Shaping a nanobody against a Streptomyces sigma-70-like protein

How does a binder grip a surface that mixes grease with charges of both signs? That is the problem posed by this site on a sigma-70-like protein from Streptomyces, where largely helical stretches present leucines alongside glutamates, arginines and a histidine. A nanobody has to cover the nonpolar parts while accommodating their charged neighbors.

The target sequence, possibly one domain of the protein: MGGIEVLEVLIPADLAAFCSRRCPLYARYSSLRTSNWAAGTEIAAAALGDLALLWQEALESPSPAALSWHLLSRRVARSVRGQAADRLHKSLSARQADVVLLRYRLGLTARDAADIMGIATADVLVASRAALRSLP

The starting nanobody: QVQLVESGGGLVQAEGSLRLSCLVSGDISDFFYLGWYRQAPGKQREFVARISNSGSTNYADSVRGRFTISKDNSKKTLYLQMGSLQPEDTAVYYCRLLQDGVYWGQGTQVTVSS

Residues are numbered sequentially along each chain, with no antibody numbering scheme. Nothing here is measured in a lab: every structure and every outcome is a computed prediction. Each candidate is made from the running best and compared with it, beginning with the starting nanobody.

What happens with L to F at position 98 of the binder? This CDR3 leucine rests against the target's L54 and L67.

Result: Predicted affinity falls sharply, and L98 stays. The model cannot place the variant reliably, so its contacts are unknown. Phenylalanine is also nonpolar, but its broad, rigid ring may not fit where leucine does.

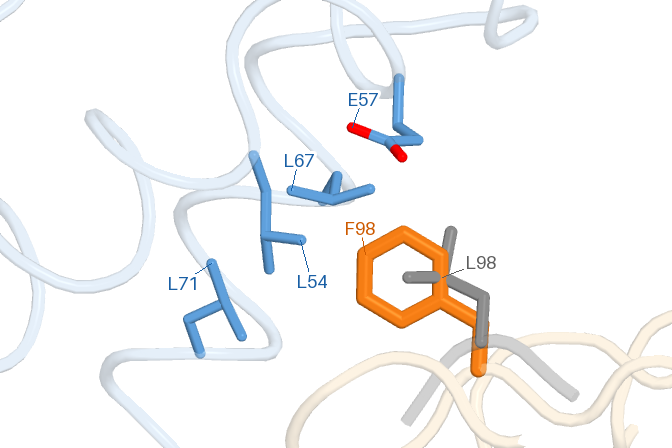
L to F at binder position 98 near target L54, E57, L67 and L71, with the old side chain gray, the new one orange and target residues blue. Each close-up shows one of several predicted models, with close polar atoms joined by dashes; a bond that most other predictions lack is treated as absent in the text.

How about L to Y at position 98, replacing the same leucine that meets the target's L54 and L67?

Result: This swap is strongly disfavored by the calculation and is dropped. Again no dependable binding arrangement emerges. Tyrosine has the bulk of phenylalanine plus a hydroxyl, and the two outcomes suggest that this nonpolar spot has little room for a ring.

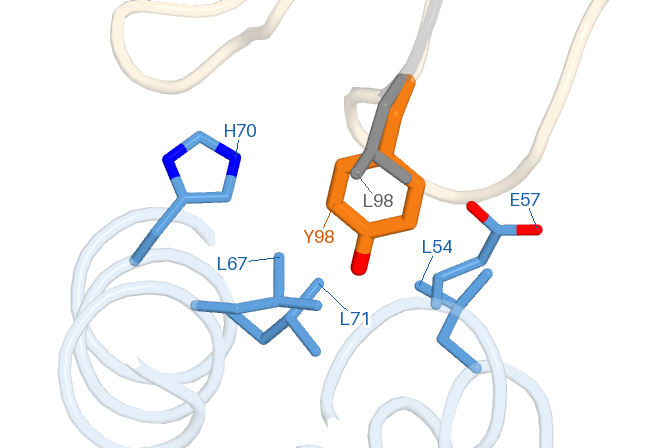
L to Y at binder position 98, overlaid on the earlier design's pose, with target L54, E57, L67, H70 and L71.

What does Y to M at position 33 do? This tyrosine, in the binder's CDR1, lies against P62 in a target loop.

Result: The candidate outperforms in silico and becomes the running best. M33 only grazes P62, so added contact does not account for the gain. Perhaps removing the large ring lets the neighboring residues settle more comfortably.

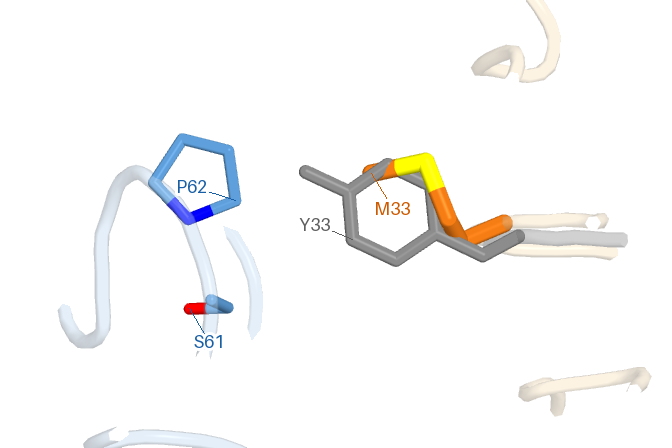
Y to M at binder position 33, with target S61 and P62.

What follows from F to L at position 32? The binder's CDR1 phenylalanine covers A66, L67 and H70 on a target helix.

Result: Predicted affinity is much lower, so F32 is kept. The variant has no trustworthy modelled complex. Leucine preserves the nonpolar character, which suggests that the size and flat face of the ring are what matter here.

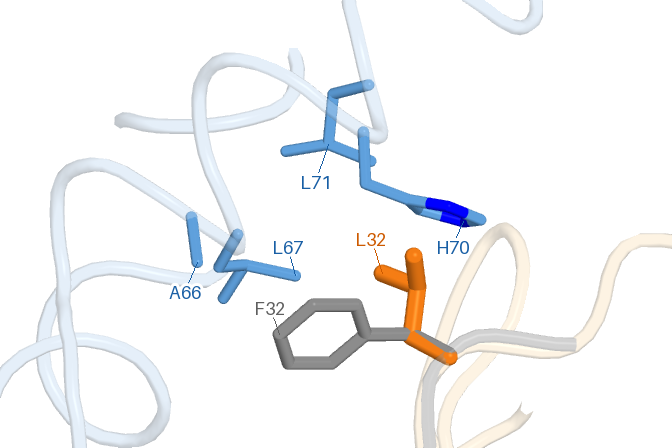
F to L at binder position 32, overlaid on the earlier design's pose, with target A66, L67, H70 and L71.

How does V to K at position 102 fare? This CDR3 valine of the binder sits against the target's E57.

Result: The swap is expected to reduce affinity greatly and is discarded. Lysine could in principle pair with a glutamate, but the model finds no convincing placement for the nanobody. The compact shape of valine may count for more than an opposite charge, especially as the binder's R96 already pairs with E57.

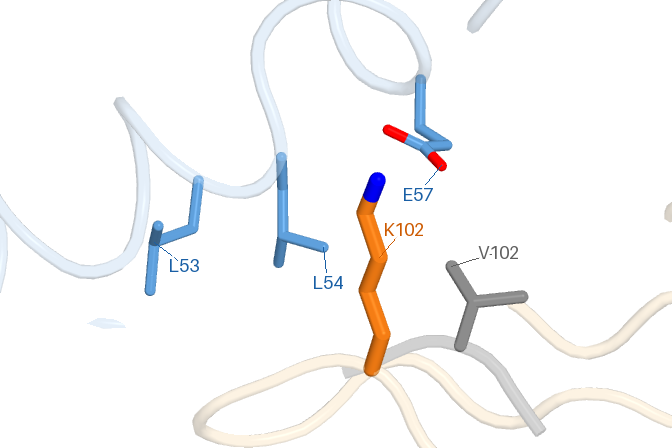
V to K at binder position 102, with target L53, L54 and E57.

What if G to L at position 101 accompanies V to K at position 102? The binder's glycine just brushes the target's L54, while the valine contacts E57.

Result: The pair underperforms badly in silico, with no reliable complex, and neither swap is kept. Since the lysine alone already causes a large drop, this says little about L101 except that it does not rescue the design.

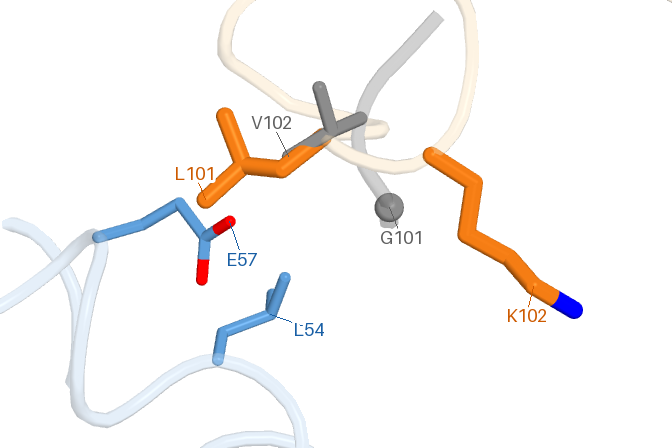
G to L at binder position 101 and V to K at 102, overlaid on the earlier design's pose, with target L54 and E57.

What comes of R to F at position 50? This arginine in the binder's CDR2 makes only glancing contact with the target's E60 and P62.

Result: Predicted affinity drops steeply, and R50 remains. The variant cannot be positioned with confidence, and the arginine's light contacts hardly explain so large a loss. Its positive charge and hydrogen-bond donors may suit the area around E60 in a way a phenyl ring cannot.

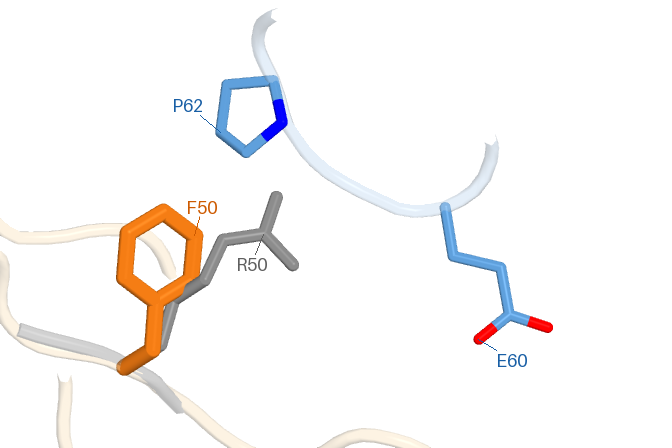
R to F at binder position 50, overlaid on the earlier design's pose, with target E60 and P62.

How does the design respond to V to N at position 102, where the binder's valine leans on the target's E57?

Result: Predicted affinity is lower, and the valine stays. N102 still lies against E57 and adds a hydrogen bond to it. That bond may not repay the cost of stripping water from the polar groups, or the loss of valine's branched, nonpolar shape.

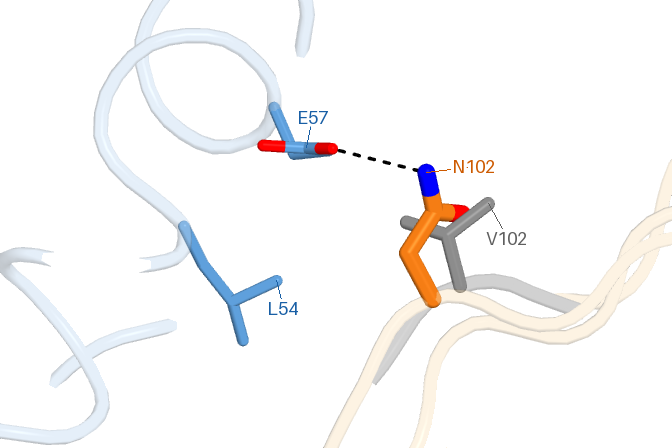
V to N at binder position 102, with target L54 and E57.

What does L to Y at position 98 do now that the binder carries M33? The leucine still contacts the target's L54 and L67.

Result: The calculation heavily disfavors the swap, and it is set aside once more. No credible complex is predicted. The apparent mismatch between a ring and this spot holds with either residue at binder position 33.

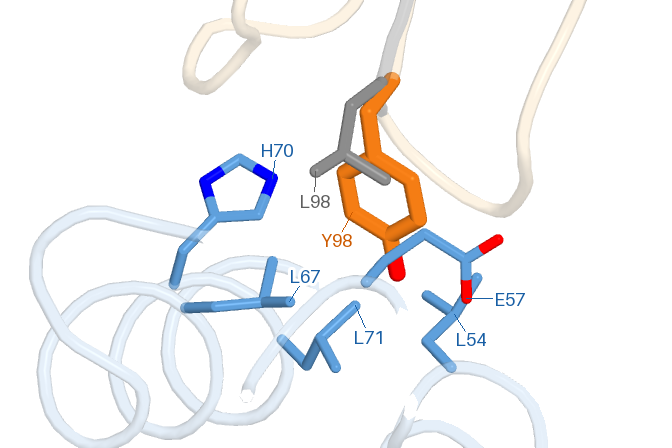
L to Y at binder position 98, overlaid on the earlier design's pose, with target L54, E57, L67, H70 and L71.

What about F to Y at position 32, which adds a hydroxyl to the binder ring lying across the target's A66, L67 and H70?

Result: The candidate underperforms in silico and is not kept, though the loss is smaller than with leucine. Y32 touches the same target residues, so the contacts alone do not explain the decline. The ring probably preserves the fit, while the hydroxyl may be awkward to accommodate.

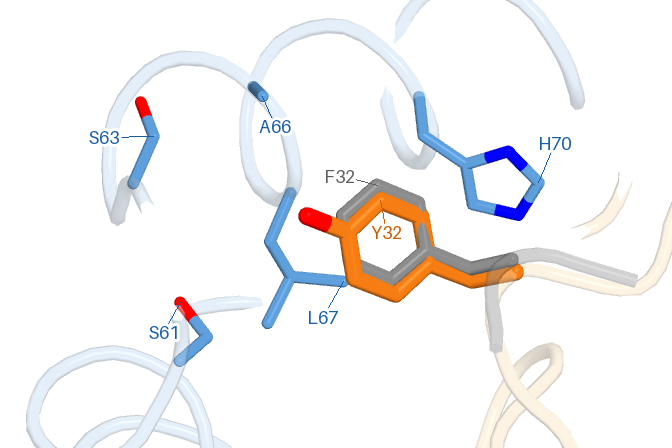
F to Y at binder position 32, with target S61, S63, A66, L67 and H70.

What is the effect of Q to R at position 99? This CDR3 glutamine of the binder has a backbone hydrogen bond with the target's H70 and rests on R74.

Result: Predicted affinity rises, and R99 joins M33 in the running best. The arginine retains both interactions, although it brings its positive charge close to that of the target's R74. The contacts offer no clear reason for the gain. Arginines can stack on one another, and the binder's nearby D30 and D100 may offset the repulsion.

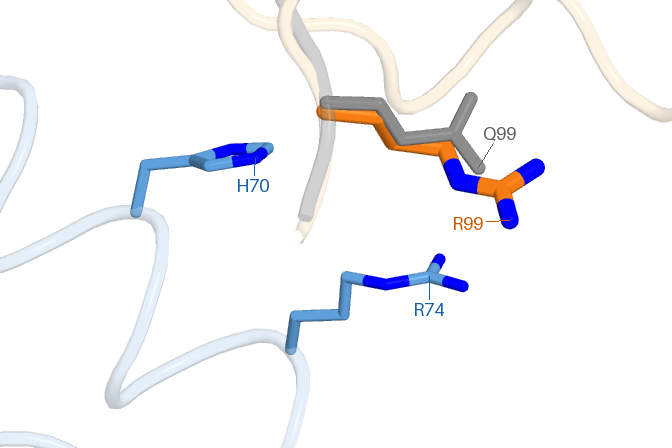
Q to R at binder position 99, with target H70 and R74.

Where does V to A at position 102 lead? The swap shortens the binder side chain that meets the target's E57.

Result: It is expected to reduce affinity, so V102 is retained. A102 only skims L54 and E57, and the binder's R96 now also packs against E57. Taken with lysine and asparagine, this suggests that the position prefers a compact nonpolar group large enough to reach the target.

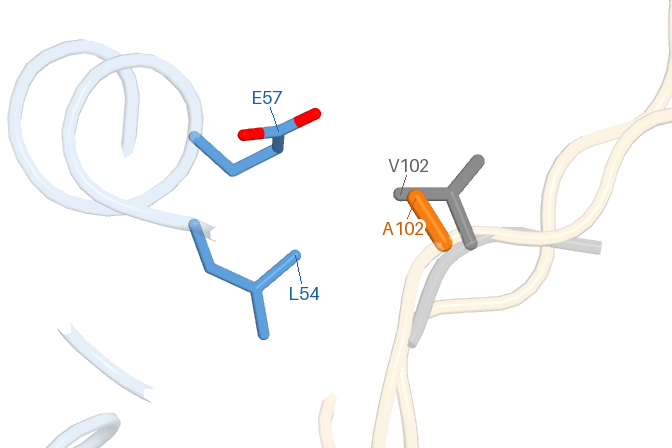
V to A at binder position 102, with target L54 and E57.

How does F to S at position 32 turn out? It puts a small polar group in place of the binder ring that contacts the target's A66, L67 and H70.

Result: Predicted affinity falls a long way, and the swap is abandoned. The model gives no settled arrangement. Serine probably leaves this patch uncovered, consistent with both nonaromatic replacements faring worse than tyrosine.

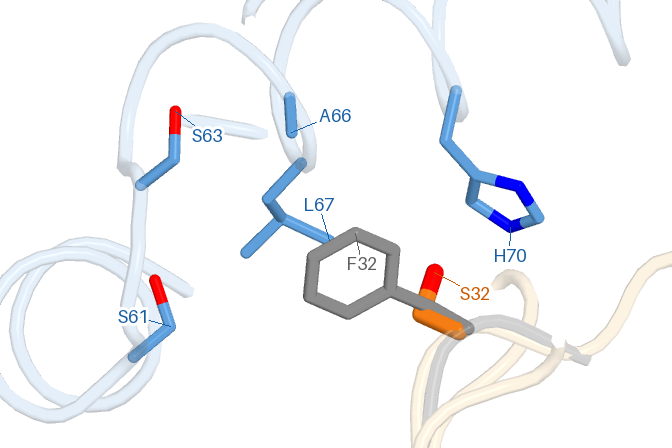
F to S at binder position 32, overlaid on the earlier design's pose, with target S61, S63, A66, L67 and H70.

What happens with R to L at position 96? This arginine in the binder's CDR3 forms a salt bridge with the target's E57.

Result: The candidate is strongly disfavored by the calculation, and R96 stays. No reliable complex is available to inspect. Leucine cannot pair with a carboxylate, so the likely cost is leaving E57 without its charged partner.

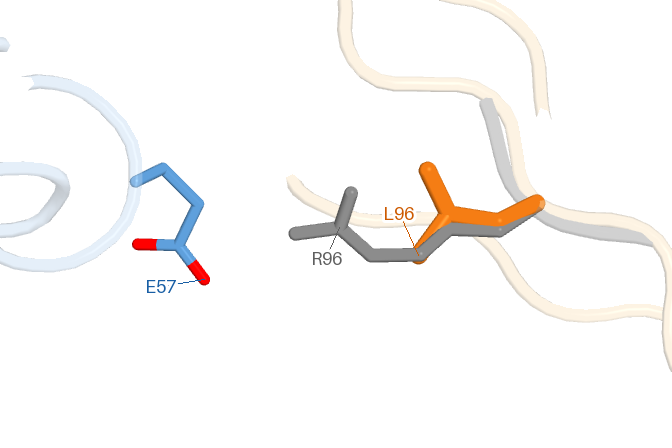
R to L at binder position 96, overlaid on the earlier design's pose, with target E57.

What do I to V at position 28 and G to R at position 101 do together? The binder's CDR1 isoleucine has no consistent contact with the target, and the CDR3 glycine lightly touches the target's L54.

Result: The pair is expected to enhance affinity, and both swaps enter the running best. V28 also makes no consistent contact, R101 only brushes L54, and the binder's D100 loses its salt bridge with the target's R74. These contacts do not explain the gain. A change in loop shape is possible, but neither swap can be credited separately.

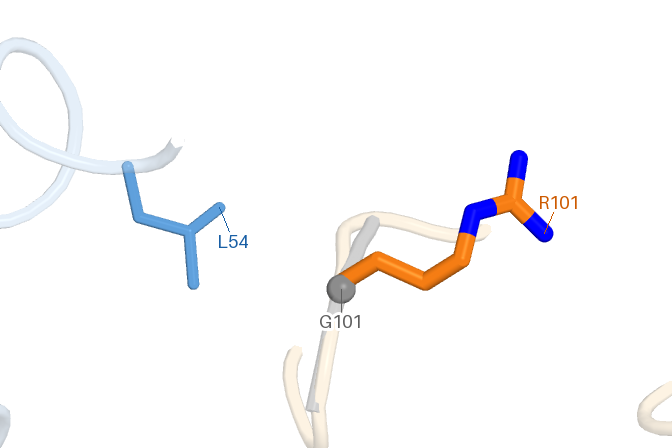
G to R at binder position 101, with target L54.

How do M to E at position 33 and L to M at position 34 fare as a pair? In the binder's CDR1, M33 grazes the target's P62, while L34 has no lasting contact.

Result: Predicted affinity is about the same, so the running best stands without these swaps. Neither E33 nor M34 stays in contact with the target. Touching P62 from position 33 seems dispensable, although the two swaps could be masking each other's effects.

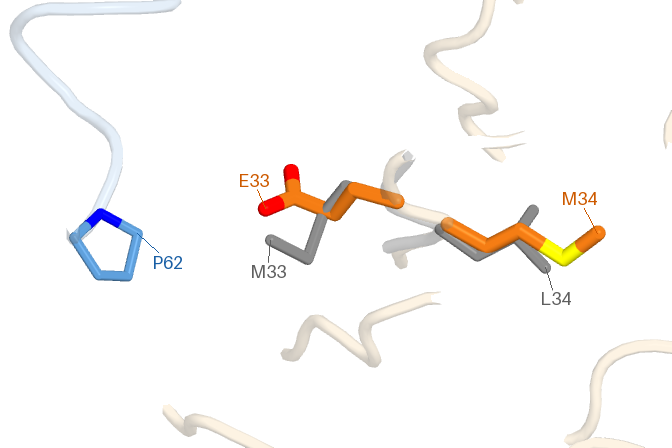
M to E at binder position 33 and L to M at 34, with target P62.

The best design overall carries I to V at position 28, Y to M at position 33, Q to R at position 99 and G to R at position 101. Its modelled interface is confident, and its predicted affinity is far higher than that of the starting nanobody.

Its sequence: QVQLVESGGGLVQAEGSLRLSCLVSGDVSDFFMLGWYRQAPGKQREFVARISNSGSTNYADSVRGRFTISKDNSKKTLYLQMGSLQPEDTAVYYCRLLRDRVYWGQGTQVTVSS

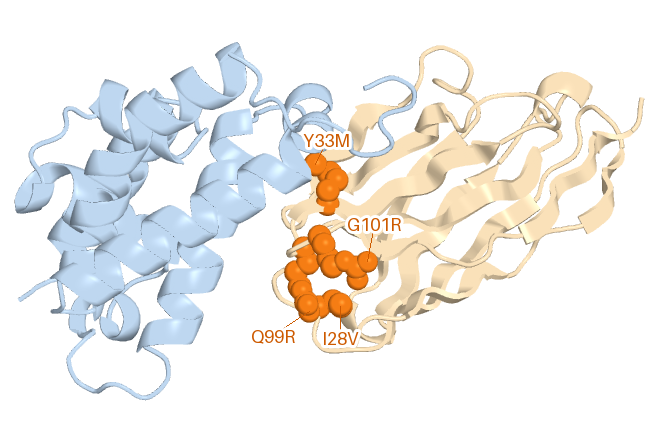
The whole final complex, with the target pale blue, the binder pale orange and side chains that differ from the start as orange spheres.

So what does this target want from a binder? The predictions favor a closely fitted nonpolar core: phenylalanine at binder position 32 over the target's A66, L67 and H70, leucine at 98 against L54 and L67, and valine at 102 beside E57.

Around that core, they favor arginine at binder positions 50, 96 and 99. In the final model, R50 hydrogen-bonds to the backbone of the target's E60 and rests on P62, while R99 keeps its backbone hydrogen bond with H70 and lies against R74. The salt bridge from R96 to E57 appears in earlier models but not among the final contacts, so its role is less certain. The target's R74 also meets the binder's D30, through a salt bridge, and D100, through packing, though neither is varied here. Methionine is favored over tyrosine at binder position 33, and V28 and R101 are supported only as a pair.

The calculations argue against rings at binder position 98, against losing or hydroxylating the ring at 32, against lysine, asparagine or alanine at 102, and against the nonpolar replacements tried at 50 and 96. At this site, an extra hydrogen bond or an opposite charge does not by itself promise higher predicted affinity.